User: The target is a pyridoxamine 5'-phosphate oxidase family protein from Geodermatophilaceae.

Target sequence: MSEPNAPVGIMSEEECWERLRSTPIGRVAMSIGNEVEVFPVNYEVKEDAIFLRTAEGTKLFGIAIGRPVAMEIDDWDDVQGWSVIAKCTARMLDHEEEKREADGVSLQAWVPTRKNVIVKLTPTKVSGRVFTFGDEPEDPWQ

Starting nanobody, numbered sequentially: EVQLVESGGGLVQAGGSLRLSCVASGITVSGRRMAWYRQPPGNERDWVATIGKDYTLYADSVKGRFTVSRDNAKNTLYLQMNSLEPEDTATYYCWDVLRNIWGQGTLVTVSS

Backbone model:
């Protein structure tokens, strides 16, 4: 099982959720037939679920209902970066479900279109890593 | 080294207001993703608000009552808390999201 001390660079689930709540933009990946689709989304966390609004997702999420999808978020500066992946199942919300389950969600579509839908992602596993950047080792022949 | 120091907590009656400050050193808060969390007595930390370069995010429980902001000249974050309720009683922390650096916290107690 896990070591007494977590390896450097592994985030706890709590740390991952802190990042999910603090980040407005991510990428969703899903498998459709023989293809992998990846697209950006803006999202909002409410309780234990992730809500996103996307025009690109209507056809793709309709195919992916009940199948695994992944959402990834990250951030970095000159010194450090981190990446969080939420493995989820997805469900598109109809108008009544939107009122019931996404009340207070205030997502704004980045691409204005009348075909935007609200998708609810239910995480089954959330994991993350921290990366520390450093200078390359000095060239020994310089 | 990076340090975050919160202040402005105290005892306030329900319905009142407080403004919390978080002074940063060792980093520049401008454009940086910074957050406020709170830990109610005997409970886990709860997210309150996040401020990024061009956006703010709020927990449902504080939307419309709390406002996060920053003063880049003073390298300081603020949390304006209005219409306070006893359920807002907690130690409030500011957090540098990227570096995972937390302040020491400031206690807010809301009495009836």
């Amino acid at each position: 099982m896990s070591e007494p001390n977590a390896p450097v660079g592994i985030m706890s689930e709590e740390e991952c959720w802190e990042r999910l709540r603090s980040t407005p933009i991510g990428r969703v990946a899903m498998s459709i037939g023989n293809e992998v689709e990846v697209f950006p989304v803006n999202y909002e966390v409410k309780e234990d679920a992730i809500f996103l609004r996307t025009a690109e997702g209507t056809k793709l999420f309709g195919i992916a209902i009940g199948r695994p999808v992944a959402m990834e978020i990250d951030d970095w500066d000159d010194v450090q970066g981190w990446s969080v992946i939420a493995k989820c199942t997805a469900r598109m919300l109809d108008h009544e479900e939107e009122k019931r389950e996404a009340d207070g969600v205030s997502l704004q579509a980045w691409v204005p279109t009348r075909k935007n839908v609200i998708v609810k992602l239910t995480p089954t596993k959330v994991s993350g890593r921290v990366f520390t950047f450093g200078d390359e080792p000095e060239d020994p022949w310089q | 080294e990076v340090q975050l120091v919160e202040s402005g907590g105290g005892l306030v009656q329900a319905g009142g207001s407080l403004r919390l400050s978080c002074v940063a050193s060792g980093i520049t808060v401008s454009g940086r993703r910074m957050a406020w969390y709170r830990q109610p007595p005997g409970n886990e930390r709860d997210w309150v608000a996040t401020i990024g370069k061009d956006y703010t995010l709020y927990a449902d429980s504080v939307k419309g009552r709390f406002t996060v902001s920053r003063d880049n000249a003073k390298n300081t974050l603020y949390l304006q808390m209005n219409s306070l309720e006893p359920e807002d009683t907690a130690t409030y922390y500011c957090w540098d999201v990227l570096r995972n650096i937390w302040g020491q916290g400031t206690l807010v107690t809301v009495s009836s």

Model: All structures and binding outcomes here are computer predictions, not measurements.

User: Does L98P push the binder's affinity up or down?

Model: Down, in the prediction. Leu98 in CDR3 rests against the target's Asp75, Trp76, Asp77 and Gln80. With proline, no reliable binding pose emerges, perhaps because its ring constrains the loop.

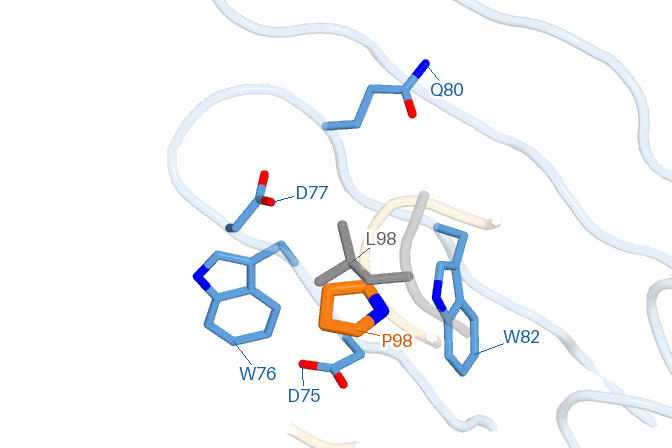
L98P near target Asp75, Trp76, Asp77 and Gln80, with the old side chain gray, the new one orange and target residues blue. Here and below, any dashes link polar atoms that lie close in one sampled model; only those that persist from model to model count as bonds in the text.

User: Does R32A reduce the hold on the target?

Model: No, the predicted hold is about the same. CDR1 loses its salt bridge to target Asp77, which therefore seems dispensable. The parent sequence keeps Arg32.

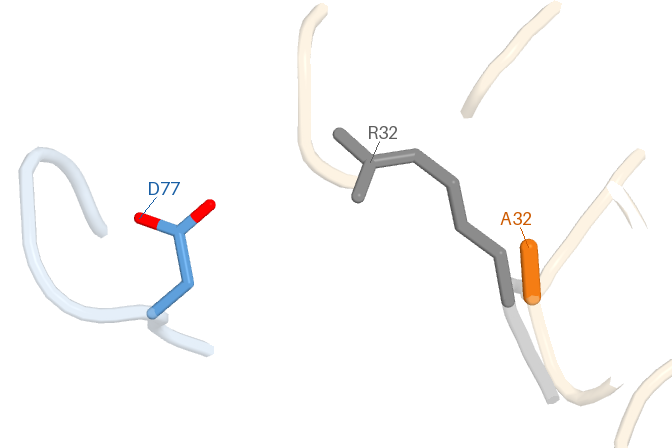
R32A beside target Asp77.

User: Is R33V/T50V/L57F a gain-of-affinity combination?

Model: No, predicted affinity is essentially unchanged. Val33 gives up arginine's hydrogen bonds to target Ser22 and Thr23 and its salt bridge to Asp75. In CDR2, Val50 touches Ser22 without threonine's hydrogen bond, and position 57 shifts from Ser22 to Pro24. Losses and gains may cancel, and none of these mutations is kept.

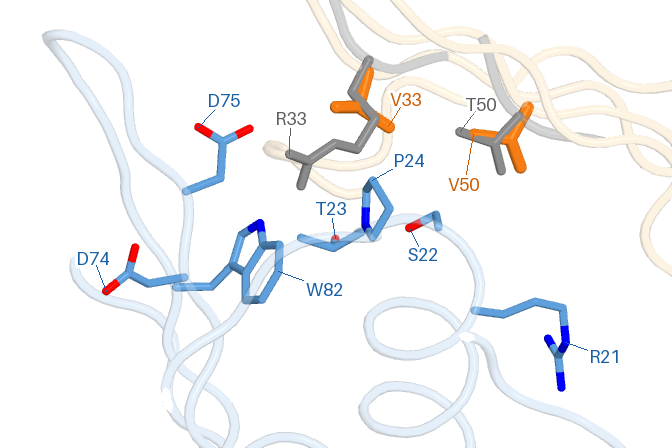
R33V and T50V near target Ser22, Thr23 and Asp75.

User: Which way does W95H move affinity?

Model: Neither way, it seems from the prediction. Trp95 in CDR3 lies against Glu18 and Arg19 on a target helix, while histidine only grazes Glu18. A new hydrogen bond from binder Lys63 to target Ser106 may compensate. Trp95 stays.

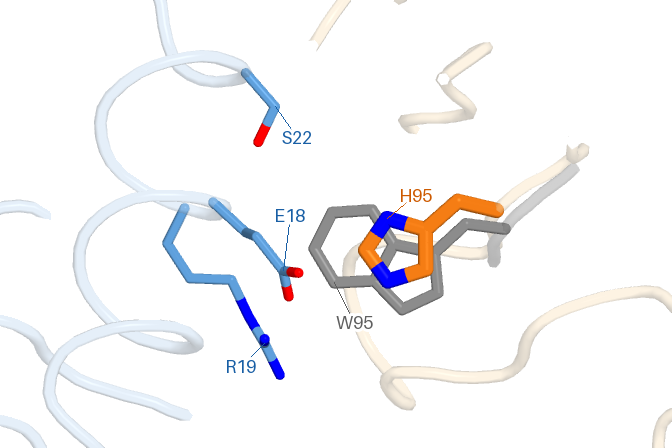
W95H near target Glu18, Arg19 and Ser22.

User: Does L98Y/R99Q weaken the hold?

Model: Yes, the predicted hold is much weaker, with no dependable pose. Arg99 in CDR3 normally forms a salt bridge with target Asp77, which neutral glutamine cannot do. Tyrosine may also crowd leucine's site, so the two effects cannot be separated.

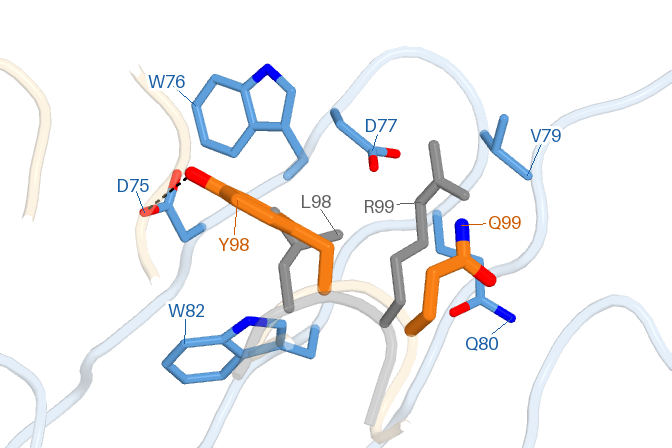
L98Y/R99Q near target Trp76, Asp77, Val79 and Gln80.

User: Is L98V a gain-of-affinity mutation?

Model: Yes, predicted affinity improves. Valine keeps leucine's contacts with target Asp75, Trp76 and Asp77, though not Gln80, and the binder's Val97 now reaches target Trp82. A shorter branched side chain may let the loop settle better. L98V enters the parent sequence.

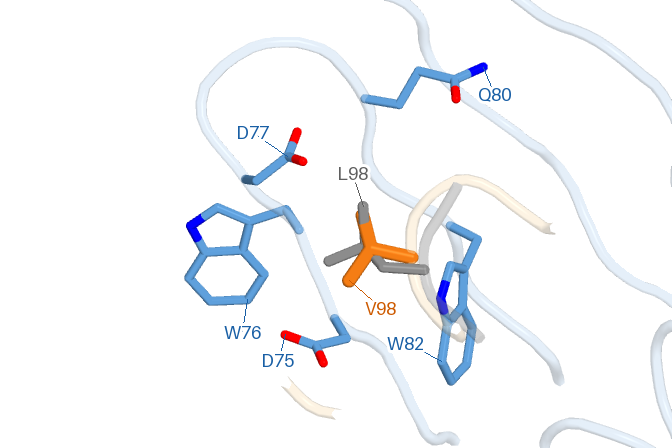
L98V near target Asp75, Trp76, Asp77 and Trp82.

User: Does T56N send affinity up or down?

Model: Neither, as modelled. This CDR2 position makes no lasting contact with the target as threonine or asparagine. Thr56 stays.

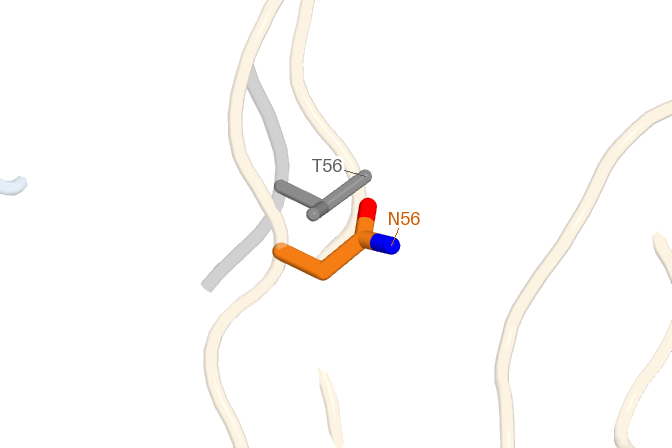
T56N, with no target residue close enough to draw.

User: Does R33Q loosen the binder's grip?

Model: No, the predicted grip becomes firmer. In the current parent sequence, Arg33 engages only target Asp75. Glutamine trades that salt bridge for hydrogen bonds to Thr23 and the Ser22 backbone, while binder Thr50 and Leu57 also meet Ser22. A neutral amide seems to suit this polar spot, and it is kept.

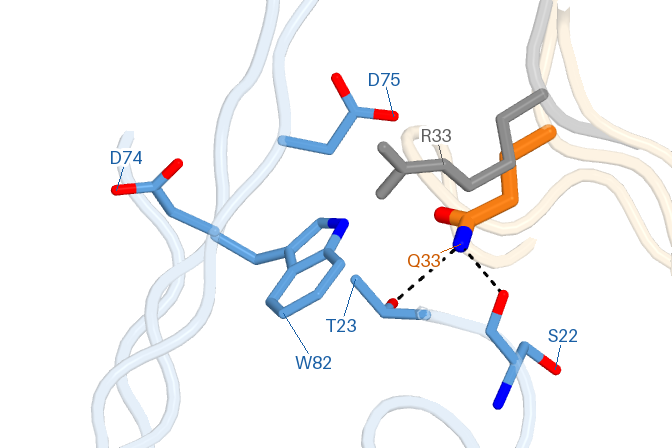
R33Q near target Ser22, Thr23 and Asp75.

User: Does A35F/R99F bring a gain in affinity?

Model: No, predicted affinity falls sharply, and no convincing pose remains. Phe99 cannot replace arginine's salt bridges to target Asp77 and Asp78. In CDR1, Ala35 only brushes target Ser22, but a large ring might not fit there. Either mutation could be responsible.

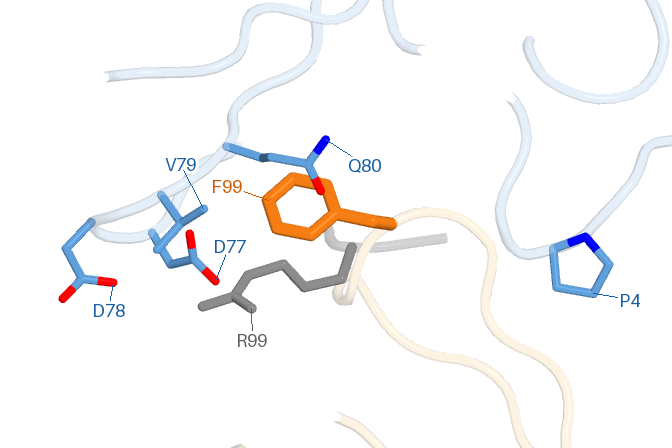
R99F laid onto the parent sequence's pose, near target Asp77, Asp78, Val79 and Gln80.

User: Is affinity higher or lower with K53R/D54S/V97D?

Model: Higher, by prediction, and all three are carried forward. CDR2 positions 53 and 54 make no stable target contact before or after. Asp97 keeps valine's backbone hydrogen bond to target Arg19 and adds hydrogen bonds to Trp82, despite sitting near the like-charged Asp75. Framework Tyr37 and Trp47 gain contacts with the target helix, though several hydrogen bonds to Ser22 disappear. Asp97 is a plausible contributor, but this candidate does not isolate it.

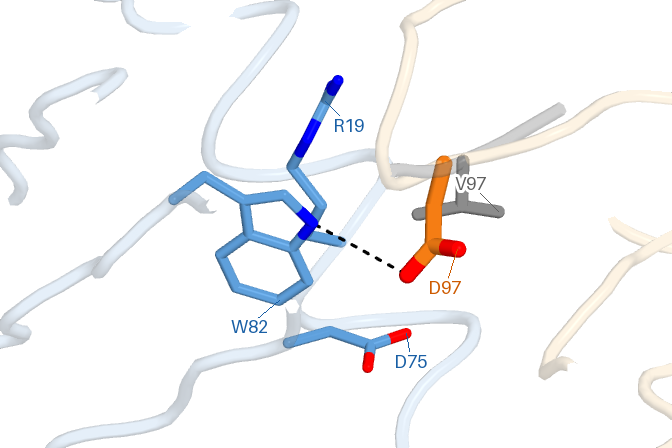
V97D near target Arg19, Asp75 and Trp82.

User: Does R99N reduce the hold?

Model: Yes, the predicted hold drops greatly, leaving no reliable pose. Arg99 pairs with target Asp77 and lies along Val79 and Gln80, whereas asparagine is shorter and uncharged. This single mutation suggests that losing arginine also hurt the candidates with glutamine or phenylalanine here.

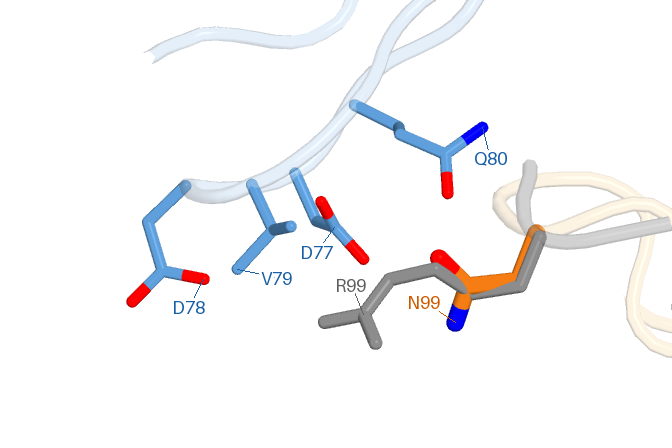
R99N laid onto the parent sequence's pose, near target Asp77, Asp78, Val79 and Gln80.

User: Is A35V/L57A a gain-of-affinity pair?

Model: Yes, computed affinity improves, and both join the parent sequence. Val35 sits against target Ser22, which alanine hardly reached. Ala57 keeps leucine's contact with Pro24, and binder Tyr55 gains target Ile25, although a few contacts with the helix are lost. The fit may be snugger, but neither mutation can be credited alone.

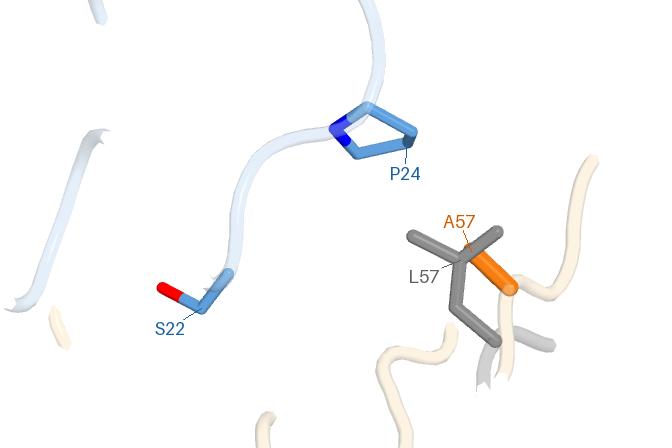
L57A near target Ser22 and Pro24.

User: Does W95V raise or lower affinity?

Model: It lowers predicted affinity greatly. Valine loses tryptophan's contacts with target Glu18 and Arg19, and the binder's Asp97 also lets go of target Trp82. Since histidine was tolerated in an earlier parent sequence, this position may need a flat ring or more reach than valine offers.

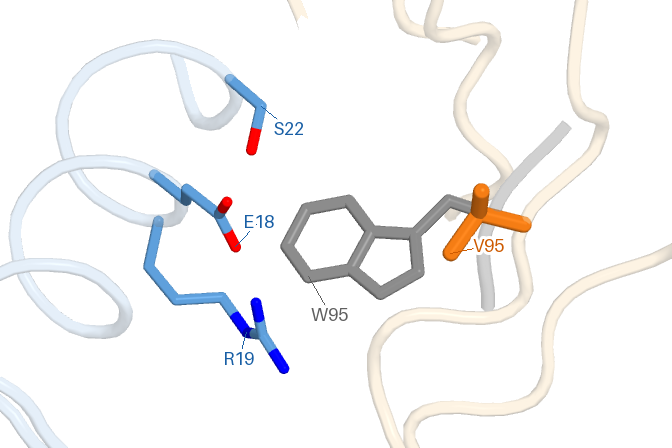
W95V near target Glu18, Arg19 and Ser22.

User: Does D97M weaken the hold?

Model: Yes, the modelled hold is reduced. Methionine keeps the backbone hydrogen bonds, touches target Arg19, Ser22 and Trp82, and removes the like-charge pairing with Asp75. However, the side-chain hydrogen bond to Trp82 goes, and binder Gln33 switches from target Thr23 to Asp75. Those polar contacts seem to matter more than extra packing.

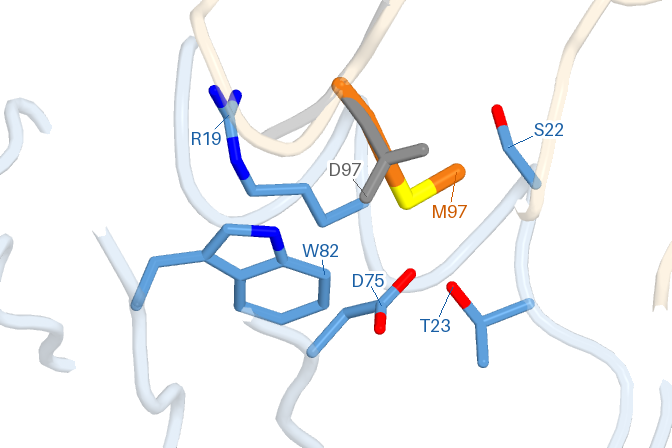
D97M near target Arg19, Ser22, Asp75 and Trp82.

User: Does Y55L/W95Y/D97I improve affinity?

Model: No, predicted affinity is far lower. Leu55 in CDR2 keeps target Ile25 but loses tyrosine's contacts with Pro24 and Trp110. Tyr95 hydrogen-bonds to Arg19 in place of tryptophan's broad packing. Ile97, like methionine, touches Arg19, Ser22 and Trp82 but lacks aspartate's side-chain hydrogen bond. Any of these could contribute.

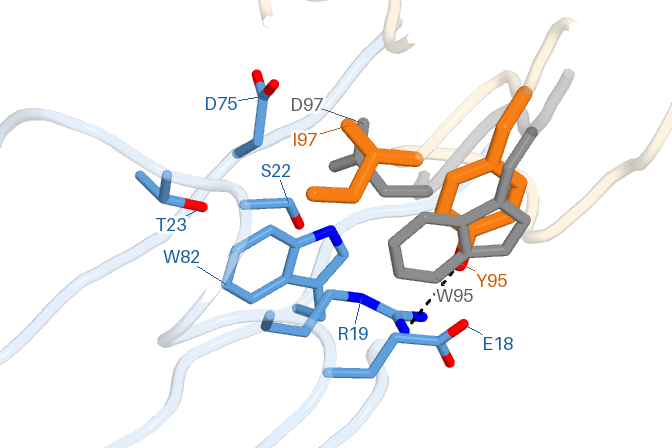
D97I and W95Y near target Glu18, Arg19, Ser22 and Trp82.

User: Does D97Y move affinity up or down?

Model: Down, in the prediction. Tyrosine hydrogen-bonds to target Asp75 and rests against Trp82, but it too lacks the side-chain hydrogen bond to Trp82. Binder Tyr55 also loses target Ile25. Asp97 stays.

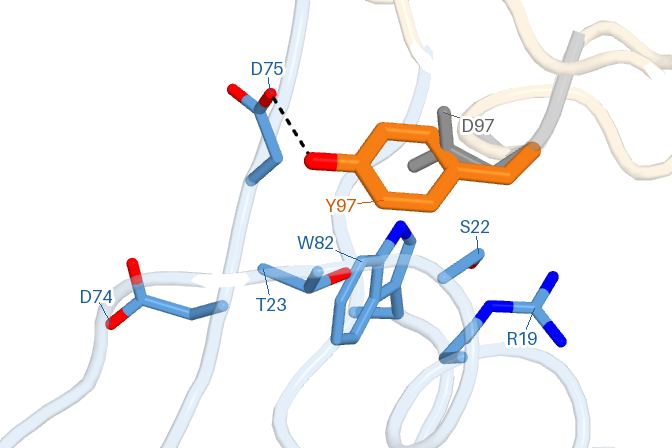
D97Y near target Arg19, Asp75 and Trp82.

User: Which design is best overall?

Model: The one carrying R33Q/A35V/K53R/D54S/L57A/V97D/L98V. It has a confidently modelled interface and is predicted to bind far better than the starting nanobody.

Final sequence: EVQLVESGGGLVQAGGSLRLSCVASGITVSGRQMVWYRQPPGNERDWVATIGRSYTAYADSVKGRFTVSRDNAKNTLYLQMNSLEPEDTATYYCWDDVRNIWGQGTLVTVSS

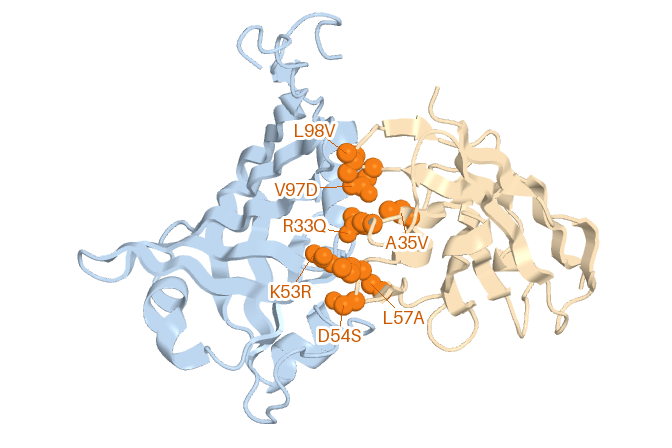
The final complex, with the target pale blue, the binder pale orange and side chains that differ from the start as orange spheres.

User: What does this target want from a binder?

Model: The predictions favor an interface led by CDR3. They prefer a ring such as Trp95 against target Glu18 and Arg19, Asp97 hydrogen-bonding to target Trp82, compact Val98 against target Asp75 to Asp77, and long, positive Arg99 paired with target Asp77.

Around target Ser22 to Ile25, they favor neutral, polar Gln33 and, as a pair, the small Val35 and Ala57. Binder Tyr55 covers target Pro24, Ile25 and Trp110, though its own contribution is not isolated. Binder positions 32 and 56 appear more forgiving.

The predictions argue against replacing Arg99 with an uncharged residue, or placing valine at 95, proline at 98, or methionine or tyrosine at 97, even though the latter two remove an apparent charge conflict.